Student: The starting design is a nanobody against a DUF7662 domain-containing protein from Clostridium.

Target: MINDYKFQKLMDFFKQNQGNEIRLAYAEIEKIVGFKLCPSAYKYRPYWNSTKTHTITRAWIENGWKISYLKLGEYIEFKRD

Starting nanobody: EVQLVESGGGLVQPGGSLRLSCAASDYTFSIYAMGWYRQAPGKGREFVAAISIIGITNYADSVKGRFTISRDNSKNTVYLQMNSLRAEDTAVYYCAAAKTLYSPPDYWGQGTQVTVSS

Predicted starting complex, target first:
Amino acid sequence: MINDYKFQKLMDFFKQNQGNEIRLAYAEIEKIVGFKLCPSAYKYRPYWNSTKTHTITRAWIENGWKISYLKLGEYIEFKRD
Amino acid sequence: EVQLVESGGGLVQPGGSLRLSCAASDYTFSIYAMGWYRQAPGKGREFVAAISIIGITNYADSVKGRFTISRDNSKNTVYLQMNSLRAEDTAVYYCAAAKTLYSPPDYWGQGTQVTVSS
């Protein structure tokens, strides 16, 4: 019943996307999840590479996507893996 | 590369409506933010409206409430519904594609003329 994965809506977005590529601006990610990303997402590239189980990266890695390009603070490109 | 072709321009009376369409070539449409710009004679090109891949929209203050941008990804097409047209809306309207809603455009169409005149 209770879903405590903070980025579940982002995970659902990646589950449902049928394309092979996608580009999301930070504002688009924030619209999808319904909250502002933390300062670390804007300041530190490692935020986007964390492999810990409760981090944002789970949202796309578990659905067969990978980051193909990161422009810190602006947008992220993803490709199917 | 993205190729953009506008249509739907024409002559209309003040208070009238027009709907502009912009057909994008091929598969890259789904990853670009799409927008409309316009240029009146003797003036610079100005932003009108843009829409992101997930439907976030942005409008110039001068067109808010009168113009609506939308996109249909299945047809690789972006639309600009223009209502309550005024003489100052007369311009060549350009479709544009950018990496994100906040990026400068990478690709431009050839433009379509909109003339609002009595």
């Amino acid at each position: 019943m209770i879903n405590d994965y903070k980025f579940q809506k982002l995970m659902d977005f990646f589950k449902q996307n049928q394309g092979n590529e996608i580009r999301l601006a930070y504002a688009e990610i924030e619209k999808i999840v319904g909250f502002k990303l933390c300062p670390s997402a804007y300041k530190y590239r490692p935020y986007w590479n964390s492999t810990k189980t409760h981090t944002i990266t789970r949202a796309w890695i578990e659905n067969g996507w990978k980051i193909s390009y990161l422009k810190l603070g602006e947008y992220i490109e993803f490709k199917r893996d | 590369e993205v190729q953009l072709v506008e249509s739907g321009g024409g002559l209309v009376q003040p208070g009238g409506s027009l709907r502009l369409s912009c057909a994008a070539s091929d598969y890259t449409f789904s990853i670009y933010a799409m927008g409309w710009y316009r240029q009146a004679p003797g003036k610079g090109r100005e932003f009108v409206a843009a829409i992101s891949i997930i439907g976030i929209t942005n409008y110039a203050d001068s067109v808010k409430g009168r113009f609506t941008i939308s996109r249909d990804n299945s047809k690789n097409t972006v639309y600009l519904q223009m209502n309550s047209l005024r003489a100052e809306d007369t311009a060549v309207y350009y479709c544009a594609a950018a990496k994100t809603l906040y990026s400068p455009p990478d690709y431009w169409g050839q433009g379509t003329q909109v003339t609002v005149s009595s």

How does it sit on the target?

Tutor: The structures and binding effects here are all predicted, not measured. Numbering is sequential along each chain, with no antibody scheme.

In CDR1, I31 rests on target E21 and makes a backbone hydrogen bond to target R23. In CDR2, S52 and the backbone of I53 hydrogen-bond to target E28, on a helix, while I53, I54 and I56 together cover target I22, E28, K31 and I32. In CDR3, K99 and T100 lie against target strand residues R23, A25 and Y75, and Y102 touches target A27.

Student: Binder K99 lies against target R23 and Y75, with a backbone hydrogen bond to R23. Does K99->F improve binding, or is it a liability?

Tutor: It's predicted to be a serious liability. No reliable bound arrangement emerges, so the reason is uncertain, but a rigid ring may not fit where lysine's flexible chain does.

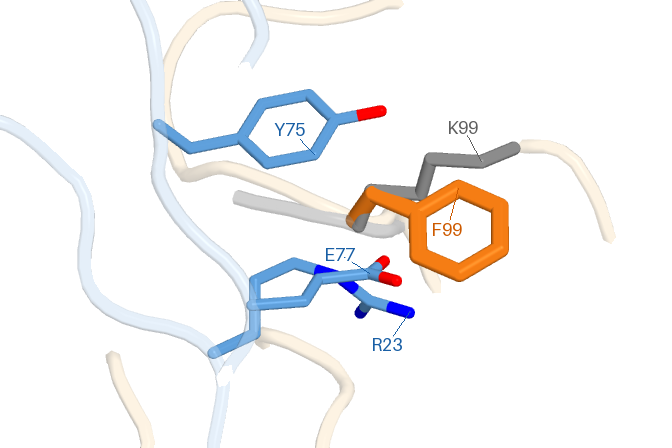
K99->F overlaid on the earlier pose, with the old side chain gray, the new one orange, and target R23, Y75 and E77 blue. These views use one predicted model apiece and draw its polar contacts as dashes; a bond that most other predictions lack is treated as absent in the text.

Student: Binder S30 has no steady contact, I31 meets target E21 and R23, and Y102 touches target A27. How would binding shift with S30->Q, I31->M and Y102->D?

Tutor: It's predicted to strengthen, and this variant becomes the baseline. Q30 hydrogen-bonds to target N17 and the E21 backbone, and touches I22. M31 keeps the backbone bond and spreads across target E21, I22, R23 and E77. Binder D102 makes no steady contact, and K99 loses its backbone bond. The longer CDR1 side chains probably outweigh those losses, though no single change can take the credit.

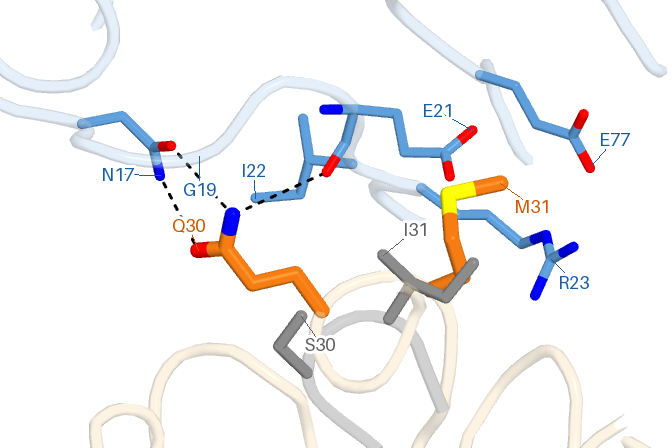
I31->M and S30->Q beside target N17, E21, I22, R23 and E77.

Student: With M31 spanning target E21, I22, R23 and E77, does M31->W compromise binding relative to the baseline?

Tutor: Yes, predicted binding suffers badly. The nanobody can't be placed with confidence, perhaps because tryptophan is too broad and stiff to follow this surface.

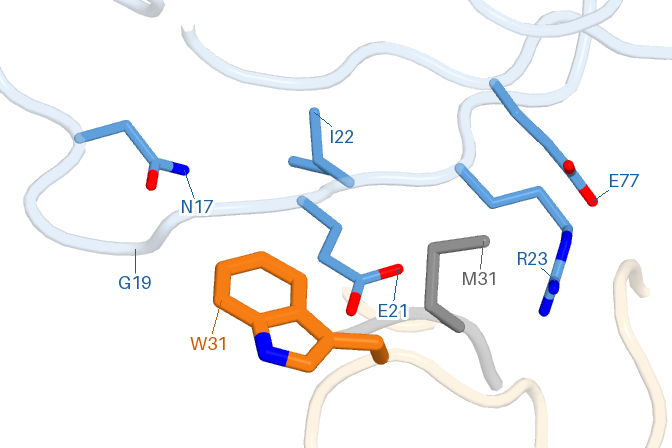
M31->W beside target E21, I22, R23 and E77.

Student: Binder T28 grazes target E21, S52 and I53 hydrogen-bond to target E28, and I53 touches target I22. How does a variant with T28->N, S52->H and I53->G compare with the baseline?

Tutor: Its predicted affinity falls far short, with no dependable pose. Histidine may crowd target E28, and glycine offers no side chain for packing, but the effects can't be separated.

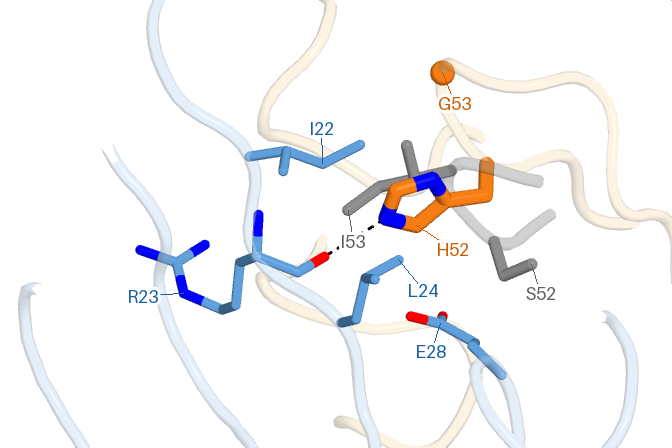
S52->H and I53->G near target I22, R23, L24 and E28.

Student: Binder Y27 has no steady contact, and T28 only brushes target E21. What happens to predicted affinity with Y27->N and T28->K?

Tutor: It rises, and both changes join the baseline. Binder K28 settles against target E21, N27 makes no steady contact, and Q30 loses its bond to the target E21 backbone in this model. A positive lysine beside a negative glutamate plausibly helps, although N27 may contribute too.

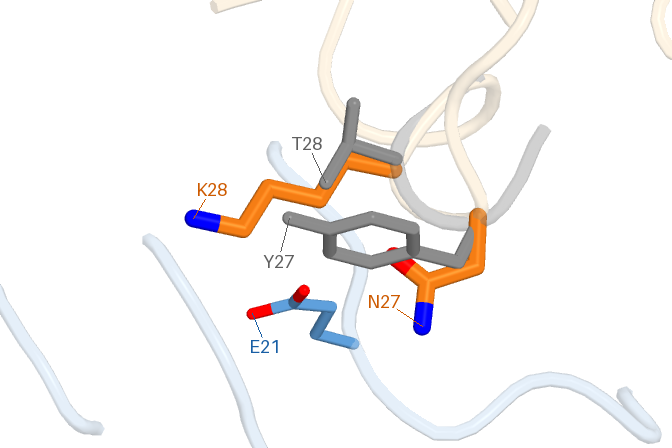
T28->K and Y27->N with target E21.

Student: Binder I53 touches target I22 and R23, and its backbone bonds to target E28. Does I53->F help or hurt?

Tutor: Neither; it's predicted to be about neutral, so I53 stays. F53 keeps only the target I22 contact, while binder Q30 regains its bond to the target E21 backbone and rests against that residue. The gains and losses may cancel.

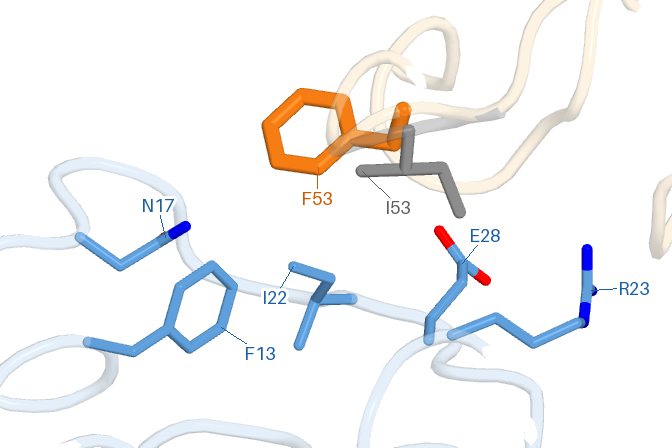
I53->F among target F13, N17, I22, R23 and E28.

Student: How would binding shift if that same isoleucine, next to target I22, R23 and E28, underwent I53->V?

Tutor: It's expected to strengthen, and V53 enters the baseline. Valine keeps the target I22 contact and the backbone bond to E28. It adds no contact to explain the gain, though a compact branched side chain may seat the loop more comfortably.

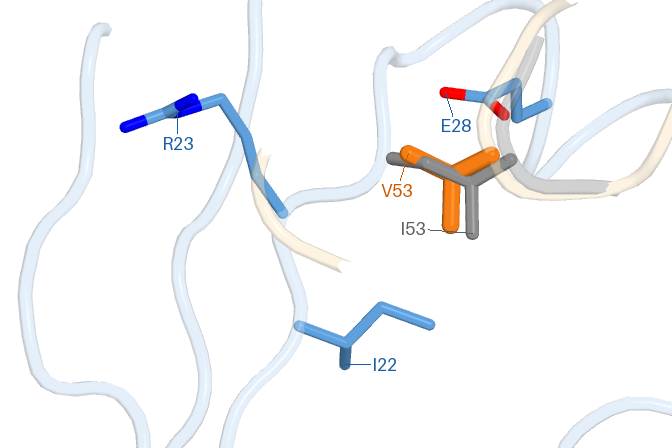
I53->V beside target I22, R23 and E28.

Student: In this baseline, Q30 bonds to target N17, E21 and R23, V53 meets target I22 and E28, and I56 covers target E28 and K31. Do Q30->S, V53->I and I56->T compromise binding?

Tutor: Yes, modelled binding weakens. S30 only skims target E21, and T56 hardly reaches target K31. I53 touches target I22 and L24, but binder positions 53 and 54 lose their backbone bonds to target E28. Undoing the valine gain probably costs something, and the shorter side chains at 30 and 56 may add to it.

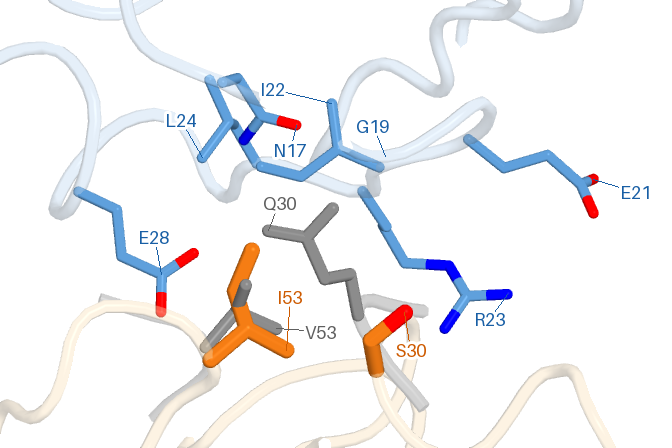
V53->I and Q30->S near target N17, E21, I22, L24 and E28.

Student: Binder Q30 has those hydrogen bonds, I54 nestles among target F13, E28, K31 and I32, and I56 covers target E28 and K31. How does a variant with Q30->H, I54->R and I56->H compare?

Tutor: It falls far below the baseline in predicted affinity, and no convincing complex forms. Arginine may be unwelcome in a largely hydrophobic patch beside positive target K31, though either histidine could also be responsible.

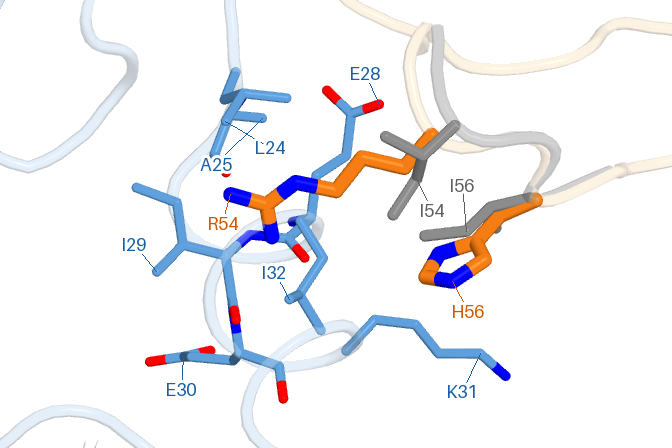
I54->R and I56->H overlaid on the earlier pose, near target E28, K31 and I32.

Student: Binder T100 sits against target A25 and Y75. Describe the effect of T100->S on predicted affinity.

Tutor: It falls. S100 holds no steady contact, and binder S52 stops packing against target E28. Serine lacks threonine's methyl group, which probably supplies a small but useful hydrophobic contact.

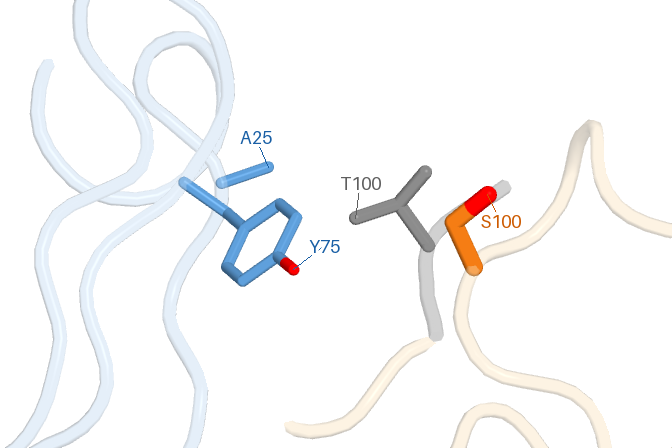
T100->S beside target A25 and Y75.

Student: Binder K99 still lies along target R23 and Y75. Is K99->L an improvement or a liability?

Tutor: A major liability, by prediction. L99 keeps target R23 but loses Y75, and binder Q30 loses its backbone bond to target R23. Since phenylalanine also fares badly, lysine's reach, flexibility or charge seems to matter more than hydrophobicity.

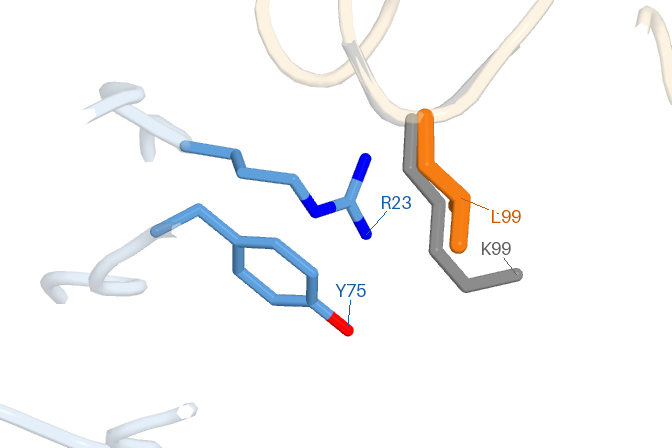
K99->L beside target R23 and Y75.

Student: Binder Y32 grazes target R23, S52 bonds to target E28, and T100 touches target A25 and Y75. How would binding shift with Y32->W, S52->L and T100->F?

Tutor: It's predicted to weaken sharply, leaving no trustworthy pose. All three side chains grow, and leucine can't donate serine's hydrogen bond, so crowding and a lost polar contact are both plausible.

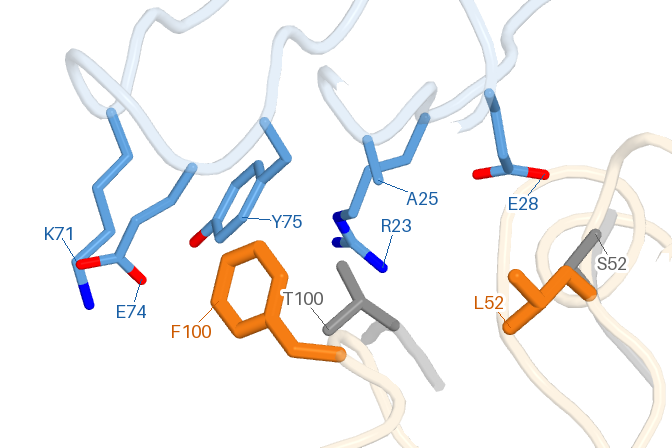
T100->F and S52->L overlaid on the earlier pose, near target R23, A25, E28 and Y75.

Student: Binder I54 contacts target F13, E28, K31 and I32, with a backbone bond to E28. Does I54->L compromise binding?

Tutor: Yes, and the predicted loss is large. L54 trades target K31 for L24 and keeps the rest. Over in CDR1, however, Q30 loses its bonds to target N17 and R23 and its contact with I22. Moving a side-chain branch may shift the nanobody enough to disturb another loop.

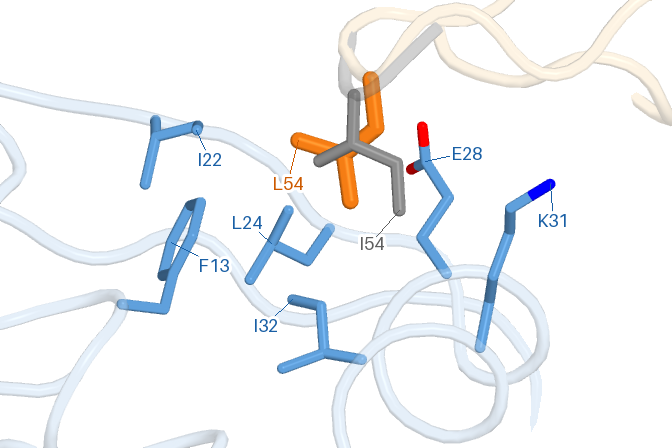
I54->L among target F13, L24, E28, K31 and I32.

Student: Binder M31 covers target E21, I22, R23 and E77. How does M31->Q compare with the baseline?

Tutor: It falls far short in computed affinity, with no clear placement on the target. Glutamine is about as long as methionine, which suggests that nonpolar character matters here.

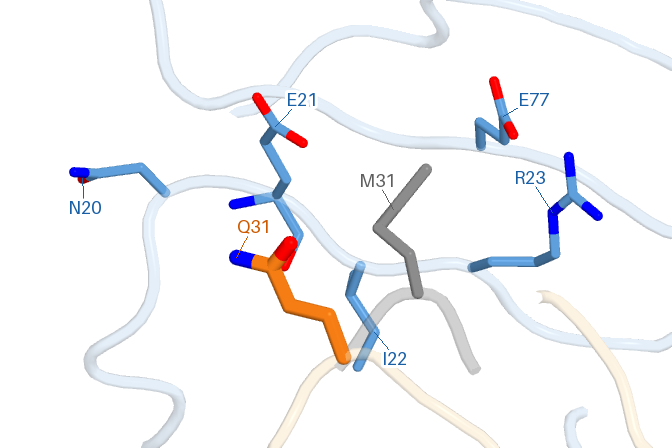
M31->Q beside target E21, I22, R23 and E77.

Student: Starting from the same methionine contacts, what does M31->Y do to predicted affinity?

Tutor: It falls steeply. Yet Y31 keeps all those contacts and adds a hydrogen bond to target E21, so the contacts don't explain the loss. As with tryptophan, a rigid ring may be hard to accommodate.

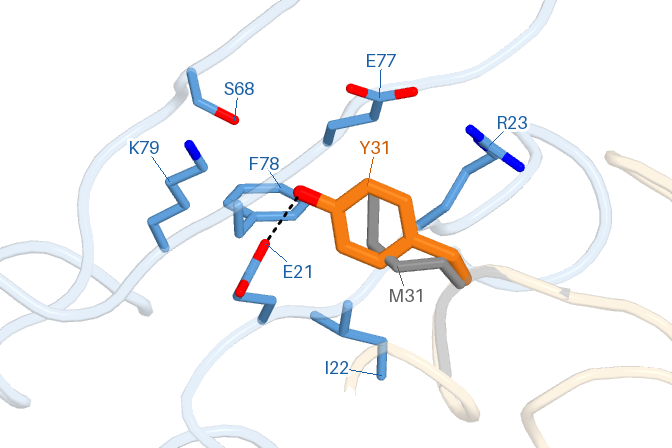
M31->Y near target E21, I22, R23, E77 and K79.

Student: Binder S52 bonds to target E28, I54 fills the patch around target F13 and I32, and K99 meets target R23 and Y75. Do S52->N, I54->H and K99->W improve binding, or are they a liability?

Tutor: They're a severe predicted liability, and no credible pose emerges. The changes aren't isolated, but the result fits the sensitivity of binder positions 54 and 99 to single changes.

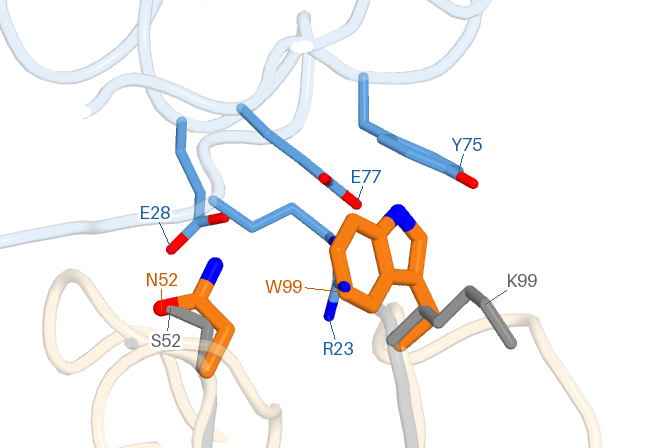
K99->W and S52->N overlaid on the earlier pose, near target R23, E28, Y75 and E77.

Student: Which design is best overall?

Tutor: The baseline carrying Y27->N, T28->K, S30->Q, I31->M, I53->V and Y102->D. Its predicted binding is far better than the starting design's, and its confidently modelled interface includes a salt bridge from binder K28 to target E21.

Final nanobody: EVQLVESGGGLVQPGGSLRLSCAASDNKFQMYAMGWYRQAPGKGREFVAAISVIGITNYADSVKGRFTISRDNSKNTVYLQMNSLRAEDTAVYYCAAAKTLDSPPDYWGQGTQVTVSS

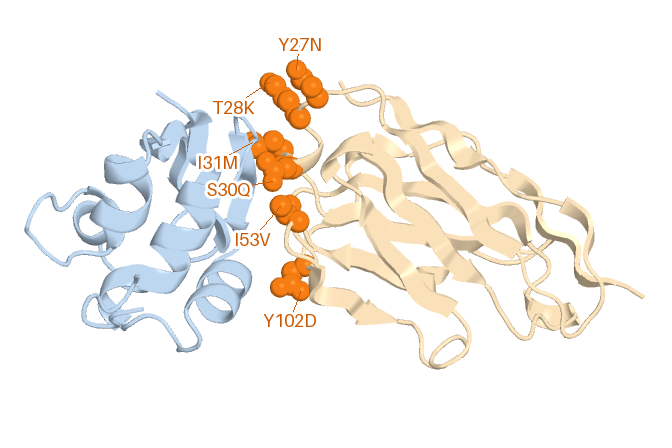
The final complex, with the target pale blue, the binder pale orange, and side chains that differ from the start as orange spheres.

Student: What does this target want from a binder?

Tutor: Along the target strand from E21 to R23, the predictions favor a CDR1 with flexible, nonpolar M31, hydrogen-bonding Q30 and positive K28, though the evidence for the last two comes from combined changes. Around target E28 and the neighboring hydrophobic patch, they favor a CDR2 with a small hydrogen-bond donor at 52 and branched aliphatic side chains: valine at 53 and isoleucine at 54 and 56. Binder positions 52 and 56 never change alone, so those preferences are less certain. Against target Y75, they favor a CDR3 with long, flexible K99 and methyl-bearing T100.

They argue against aromatic rings at binder positions 31 and 99, glutamine at 31, and leucine at 99. Even conservative changes such as I54->L and T100->S lower predicted affinity, so side-chain shape appears to matter alongside chemical class.